Substitutions in a minibinder against a WYL domain protein

The target, a WYL domain-containing protein from Rhodothermaceae: MTRTEALQTIRRHAGDLLLIHFTKRTDGTHRRMLCIYNPEDAERQTFRFNPAARGLVPVWDVEKGARRFVNLDGVQSIRAMRRAMRRDDRPPIRRAAGDDWQSYQARVQDLF

The starting 79-residue binder: SEELIRELADLLIEAVLILNDLLDEARANGGGLSDEDYTRIFKRMRRRIRRYFRERLGVDIDDPDEITDLIVEALFSSP

The two are predicted to dock like this:
Amino acid sequence: MTRTEALQTIRRHAGDLLLIHFTKRTDGTHRRMLCIYNPEDAERQTFRFNPAARGLVPVWDVEKGARRFVNLDGVQSIRAMRRAMRRDDRPPIRRAAGDDWQSYQARVQDLF
Amino acid sequence: SEELIRELADLLIEAVLILNDLLDEARANGGGLSDEDYTRIFKRMRRRIRRYFRERLGVDIDDPDEITDLIVEALFSSP
């Protein structure tokens, strides 16, 4: 996968949960990252350098709870979260009208 | 046993449905879940799955990366 193809794919899935396999730039070790690309993070210009010019894209690492870089030149695969199968014998878990995310989160916890 | 495997699959499928609903809700509201909220939900999913294994299967999976592998398999399994 080329640098351009990897970046276009990540941008196409802004806000989606992504699974990215890539090799680290510094030592070539394999990395699996569960992450979210937020274009607003890339636009905040908090970096001392231009990440895109160095083949890096900032993402939120969901597992580590931190912003990290993906080495676009080392990308092996990018997957977006597959829409899960609904169980036919269970009503869908959906946000009711007027619910906030805290109320929805509480109902999610009751399922476990 | 066969019943226990089915219950695990149901829990993993349900976890994926919950995460999908949360992501859809975030898009619909324009200001739904923050990056930290996704991490918080994901860590809660790991704790719930660890509890399920311990309480229902008698197995304590104390390595969070192993639980993450189960979640990733459920969320990103091929069609």

The binder's three helices meet target strands carrying L19, L34 and W60, loops carrying E63, M81 and R83, and a helix carrying W101 and Y104. Structures and effects on binding are all computed, from a model's assessment of the interface, and none is measured. Each step is compared with the parent, the best design so far.

What does V72->A do in the binder's third helix, where valine rests on target L19? The score hardly moves. Alanine still reaches L19 in a shifted pose, suggesting that a smaller side chain suffices.

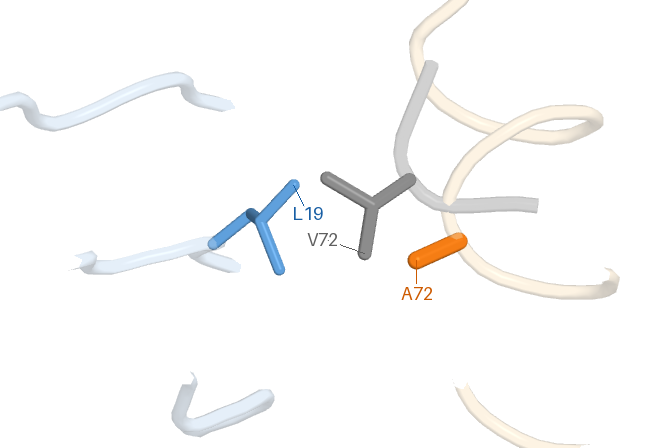
V72->A beside target L19, with the old side chain gray, the new one orange and target residues blue. The close-ups each come from a single predicted structure, whose polar contacts are dashed; the text follows the consensus of the predictions, so the two can differ.

How do N29->E and R44->Y fare, replacing first- and second-helix residues that graze target R95 and Q109? No change is predicted. Binder Y44 lies against target V108, while E29 finds no steady partner.

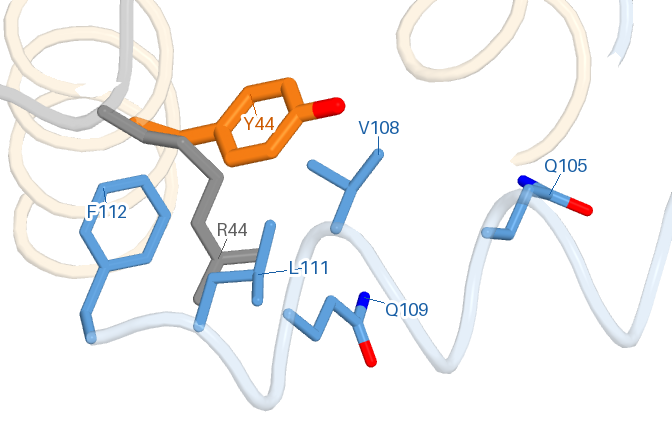
R44->Y with target Q105, V108, Q109, L111 and F112.

In the second helix, binder D35 sits near the like-charged target D41, leaning on W60 and hydrogen bonding to it through the backbone. What follows from D35->P? The modelled interaction stays level. Proline keeps both links to W60, so removing the charge seems insufficient by itself.

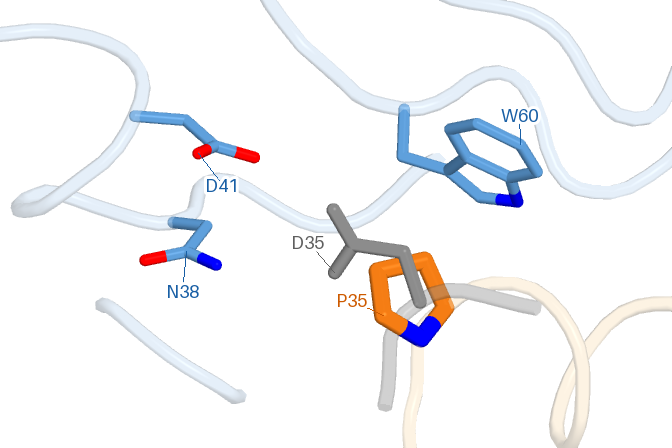
D35->P with target N38, D41 and W60.

What about D35->L at that same spot, together with D21->Q, where the first helix brushes target I93? The pair is expected to help and becomes the parent. The pose shifts, and leucine holds W60 while adding target I36, N38 and D41. Binder Q21 has no steady contact, so leucine's broader fit may be responsible, though neither substitution is tested alone.

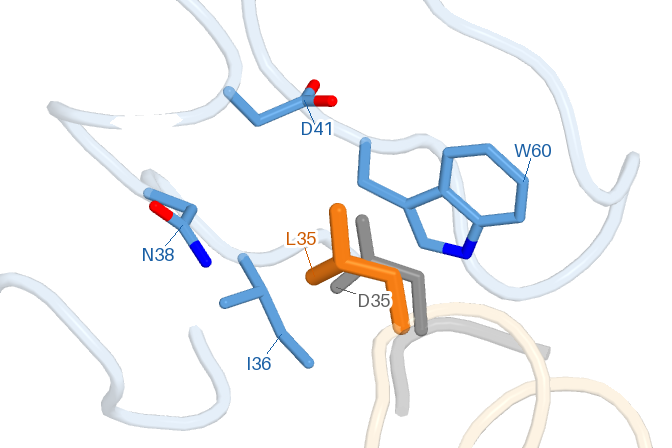
D35->L with target I36, N38, D41 and W60.

Binder L17, in the first helix, now leans on target R90. Does L17->Q matter? It is about equal by the score. Glutamine lies against target I93 instead, and the parent stays.

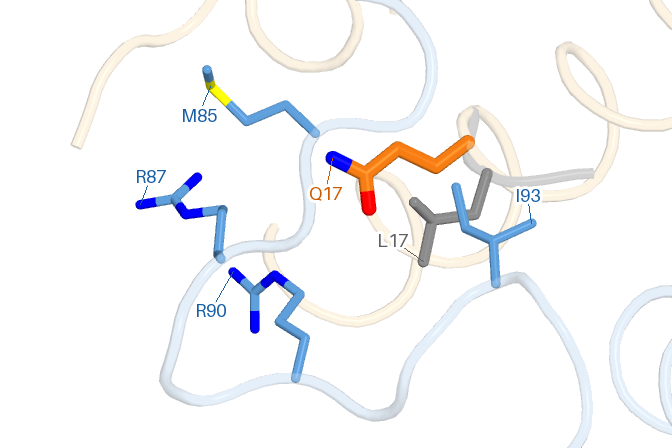
L17->Q with target M85, R87, R90 and I93, the old binder laid onto the new pose.

And L17->I, replacing that same leucine beside R90? Again, predicted affinity holds steady. Isoleucine has no lasting contact in the shifted pose, which suggests that this position contributes little.

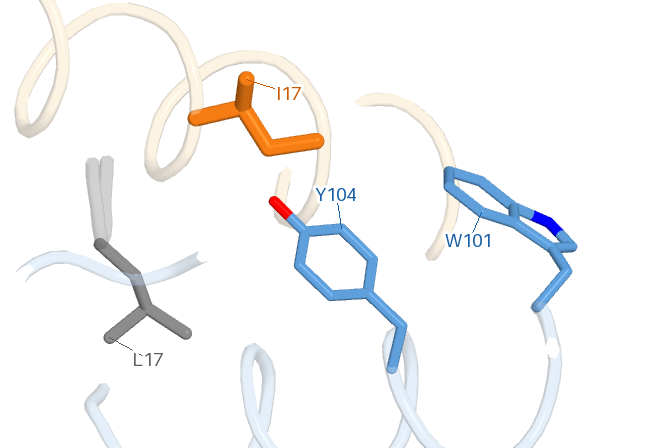
L17->I with target W101 and Y104, the old binder laid onto the new pose.

What comes of Q21->R and S77->A, when binder Q21 lacks a steady partner and S77, in the tail, skims target R82? Neither gain nor loss is predicted. Arginine is also unpartnered, and alanine only brushes target R79.

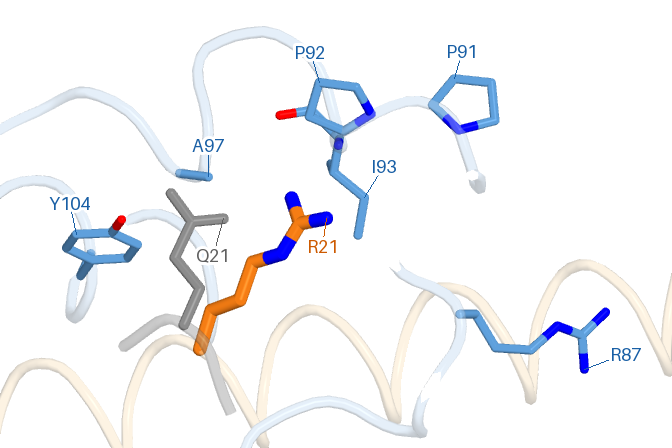
Q21->R with target R87, P91, P92, I93, A97 and Y104.

Binder E14, in the first helix, lightly touches target I93 and L111. How does E14->P compare? It brings a predicted gain and is carried forward. Proline settles against target L111 and F112, whose nonpolar surface probably suits its ring better than a carboxylate. The pose also shifts, bringing binder V16 onto target M81 and L23 onto target G15, so the benefit may extend beyond one position.

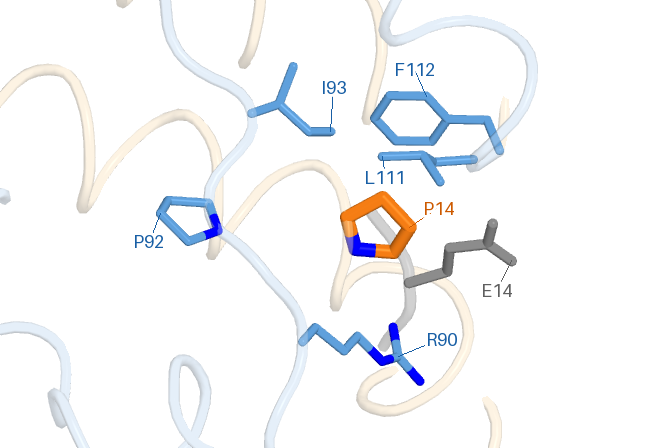
E14->P with target R90, P92, I93, L111 and F112.

What happens with I13->H and N20->D in the first helix, where I13 has no steady contact and N20 rests on target R83? The score is much the same. Histidine grazes target A84, while aspartate forms a salt bridge with R83 and a hydrogen bond to the A84 backbone. The cost of stripping water from charged groups may offset these bonds.

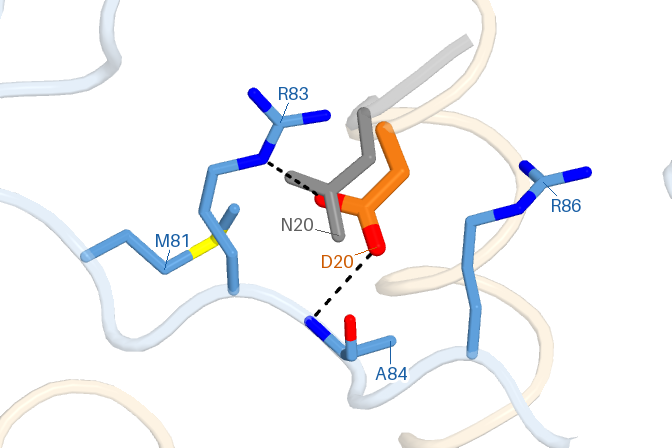
N20->D with target M81, R83, A84 and R86.

Binder E25, further along that helix, just reaches target R95. What is the effect of E25->Q? It is expected to hurt, and the parent stays. Glutamine skims target W101 and Y104, while binder P14 and R48 lose target F112, and T68 loses its hydrogen bond to target E63. Attraction between glutamate and R95 may help position the helix.

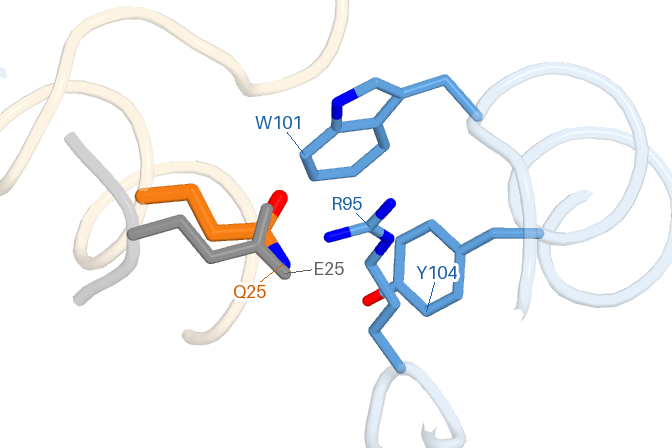
E25->Q with target R95, W101 and Y104.

In the first helix, binder R27 forms a salt bridge with target D16 near the like-charged R83; in the second, F42 sits against target L34, V62 and E63. How do R27->Y and F42->Y perform? The modelled interaction gets much weaker. Y27 lies on target G15, I36 and N38, while Y42 keeps the old neighbors and adds a hydrogen bond to E63. The pose shifts, and binder Q21 loses a hydrogen bond to target Y104. The missing salt bridge or the added hydroxyl could be responsible, but the two cannot be separated.

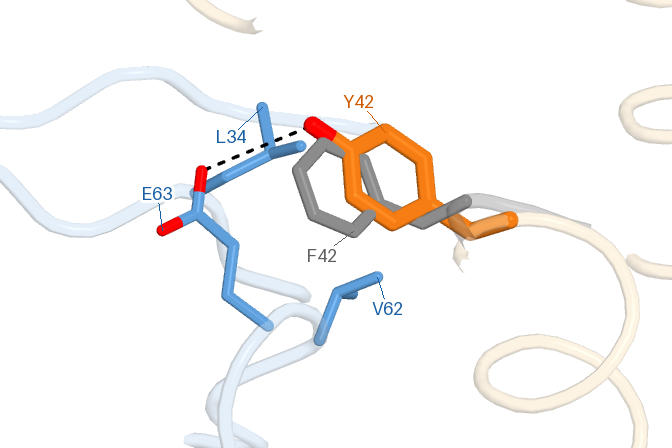
F42->Y with target L34, V62 and E63.

What do I18->E and E36->Y do, given that first-helix I18 contacts target V108 and F112, and second-helix E36 rests on target W60? A large loss is predicted. Tyrosine stays on W60, but glutamate has no steady contact, and binder P14 and A15 leave target F112 as the pose moves. A charge facing a hydrophobic patch is the likelier cause, though it is not isolated.

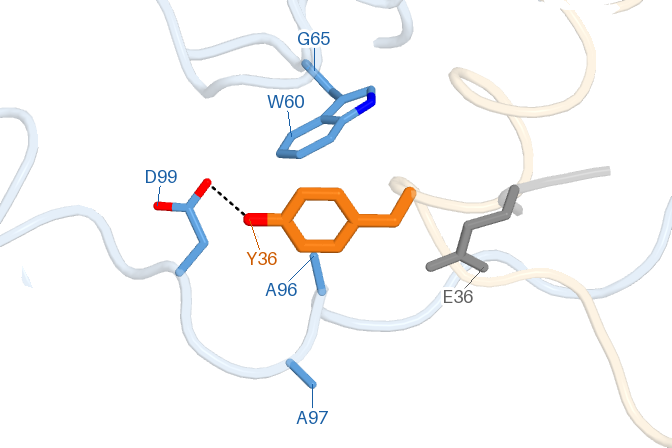
E36->Y with target W60, G65, A96, A97 and D99, the old binder laid onto the new pose.

Binder L19 and N20 lean on target M81 and R83, respectively. What results from L19->F with N20->I? Predicted affinity is essentially unchanged. In a shifted pose, phenylalanine has no steady partner while isoleucine meets target M81 and M85, perhaps compensating for it.

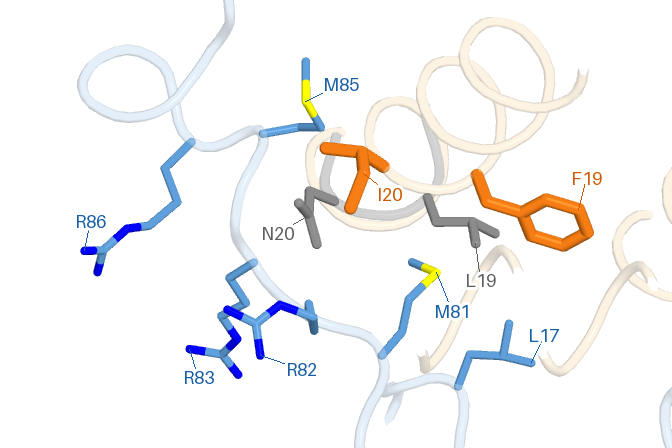
L19->F and N20->I with target L17, M81, R82, R83, M85 and R86.

Binder L33, in the loop after the first helix, brushes target G15, I36 and N38. Where does L33->Y lead? It is superior by the score and becomes the parent. Tyrosine only grazes G15; elsewhere, binder I13 gains target M85 and R44 loses target F112. These contacts do not explain the result.

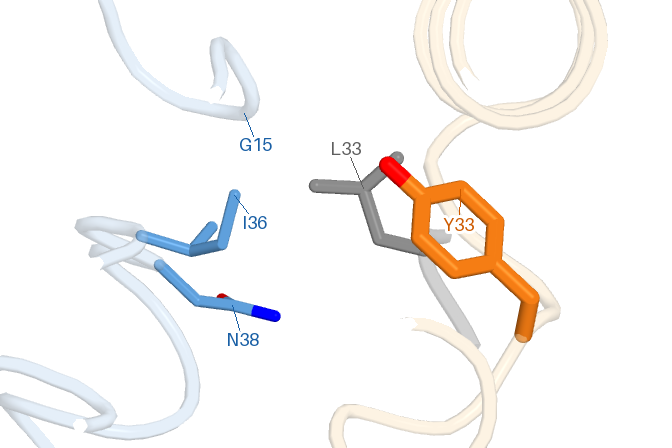
L33->Y with target G15, I36 and N38.

Binder V72 still rests on target L19. Does V72->I make a difference? The modelled interaction is about as strong as before. Isoleucine keeps L19 and adds target R32, so this position appears to tolerate alanine, valine and isoleucine alike.

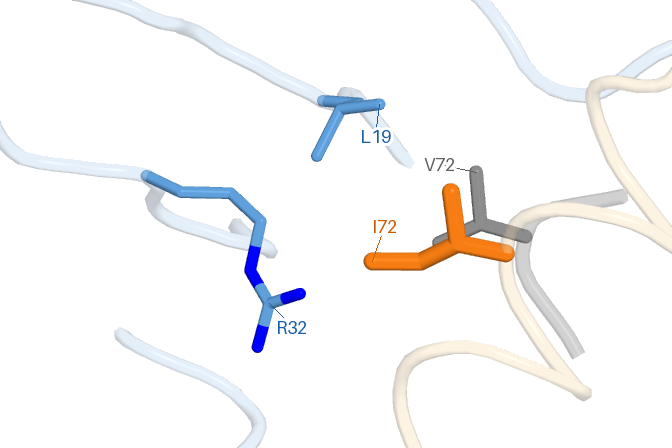
V72->I with target L19 and R32.

Binder L35 now lies against target D41 and W60, retaining the backbone hydrogen bond to W60. What does L35->N change? It is expected to enhance affinity and is kept. Asparagine preserves the W60 links and hydrogen bonds to target N38 and D41, while binder Y33 gains a backbone hydrogen bond to N38. A neutral amide can plausibly satisfy these polar neighbors as leucine and proline cannot, without aspartate's repulsion.

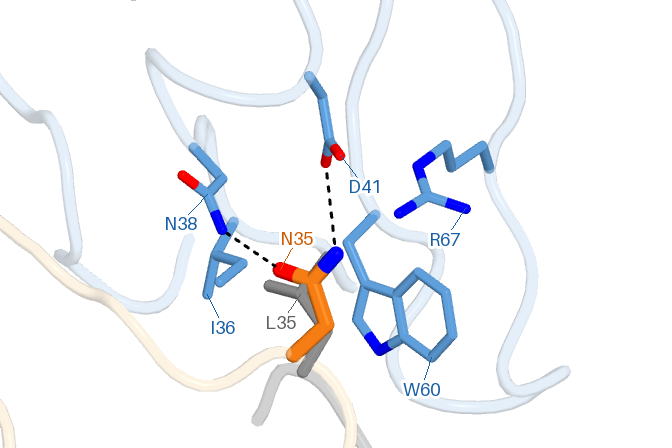
L35->N with target I36, N38, D41, W60 and R67.

Binder E36 skims target W60, while F76, ending the third helix, nestles among target L17, L18, L19, L34, R79, A80 and M81 and forms a backbone hydrogen bond to R79. What is the verdict on E36->V with F76->I? The pair is expected to reduce affinity sharply. The pose shifts, and valine only brushes target W101 and Q105. Isoleucine keeps R79, A80 and M81 but loses the leucines and the hydrogen bond. An underfilled pocket is the probable reason, although E36->V may contribute.

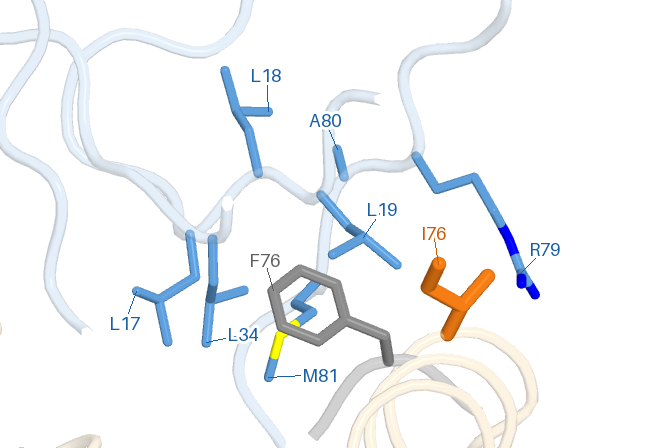
F76->I with target L17, L18, L19, L34, R79, A80 and M81.

The best design overall carries E14->P, D21->Q, L33->Y and D35->N, the last reached by way of leucine. It is far superior to the start by the score, and its interface is predicted with confidence.

Its sequence: SEELIRELADLLIPAVLILNQLLDEARANGGGYSNEDYTRIFKRMRRRIRRYFRERLGVDIDDPDEITDLIVEALFSSP

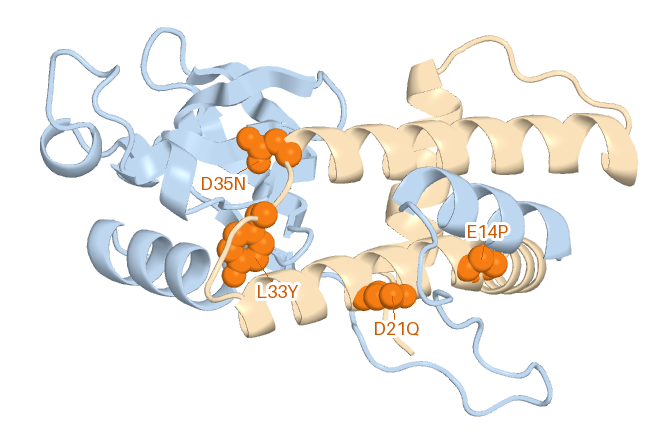
The final complex, with the target pale blue, the binder pale orange and side chains that differ from the start as orange spheres.

For this target, the predictions favor hydrophobic anchors bordered by well-matched polar groups. The binder's F76 fills the leucine-lined pocket, F42 covers target L34 and V62, P14 meets target V108 and F112, and I18 meets target W101 and V108. They also favor asparagine at binder position 35 beside target N38 and D41, glutamate at 25 near target R95, and tyrosine at 33, which in the final model lies on target A14, G15 and P39. Binder Q21 hydrogen bonds to target Y104 and R27 pairs with target D16, though their individual worth is uncertain. Binder positions 17 and 72 appear tolerant.

The predictions argue against neutralizing binder E25. With less certainty, because these substitutions came in pairs, they also disfavor a negative charge at 18, a smaller side chain at 76, and tyrosines at 27 and 42 together.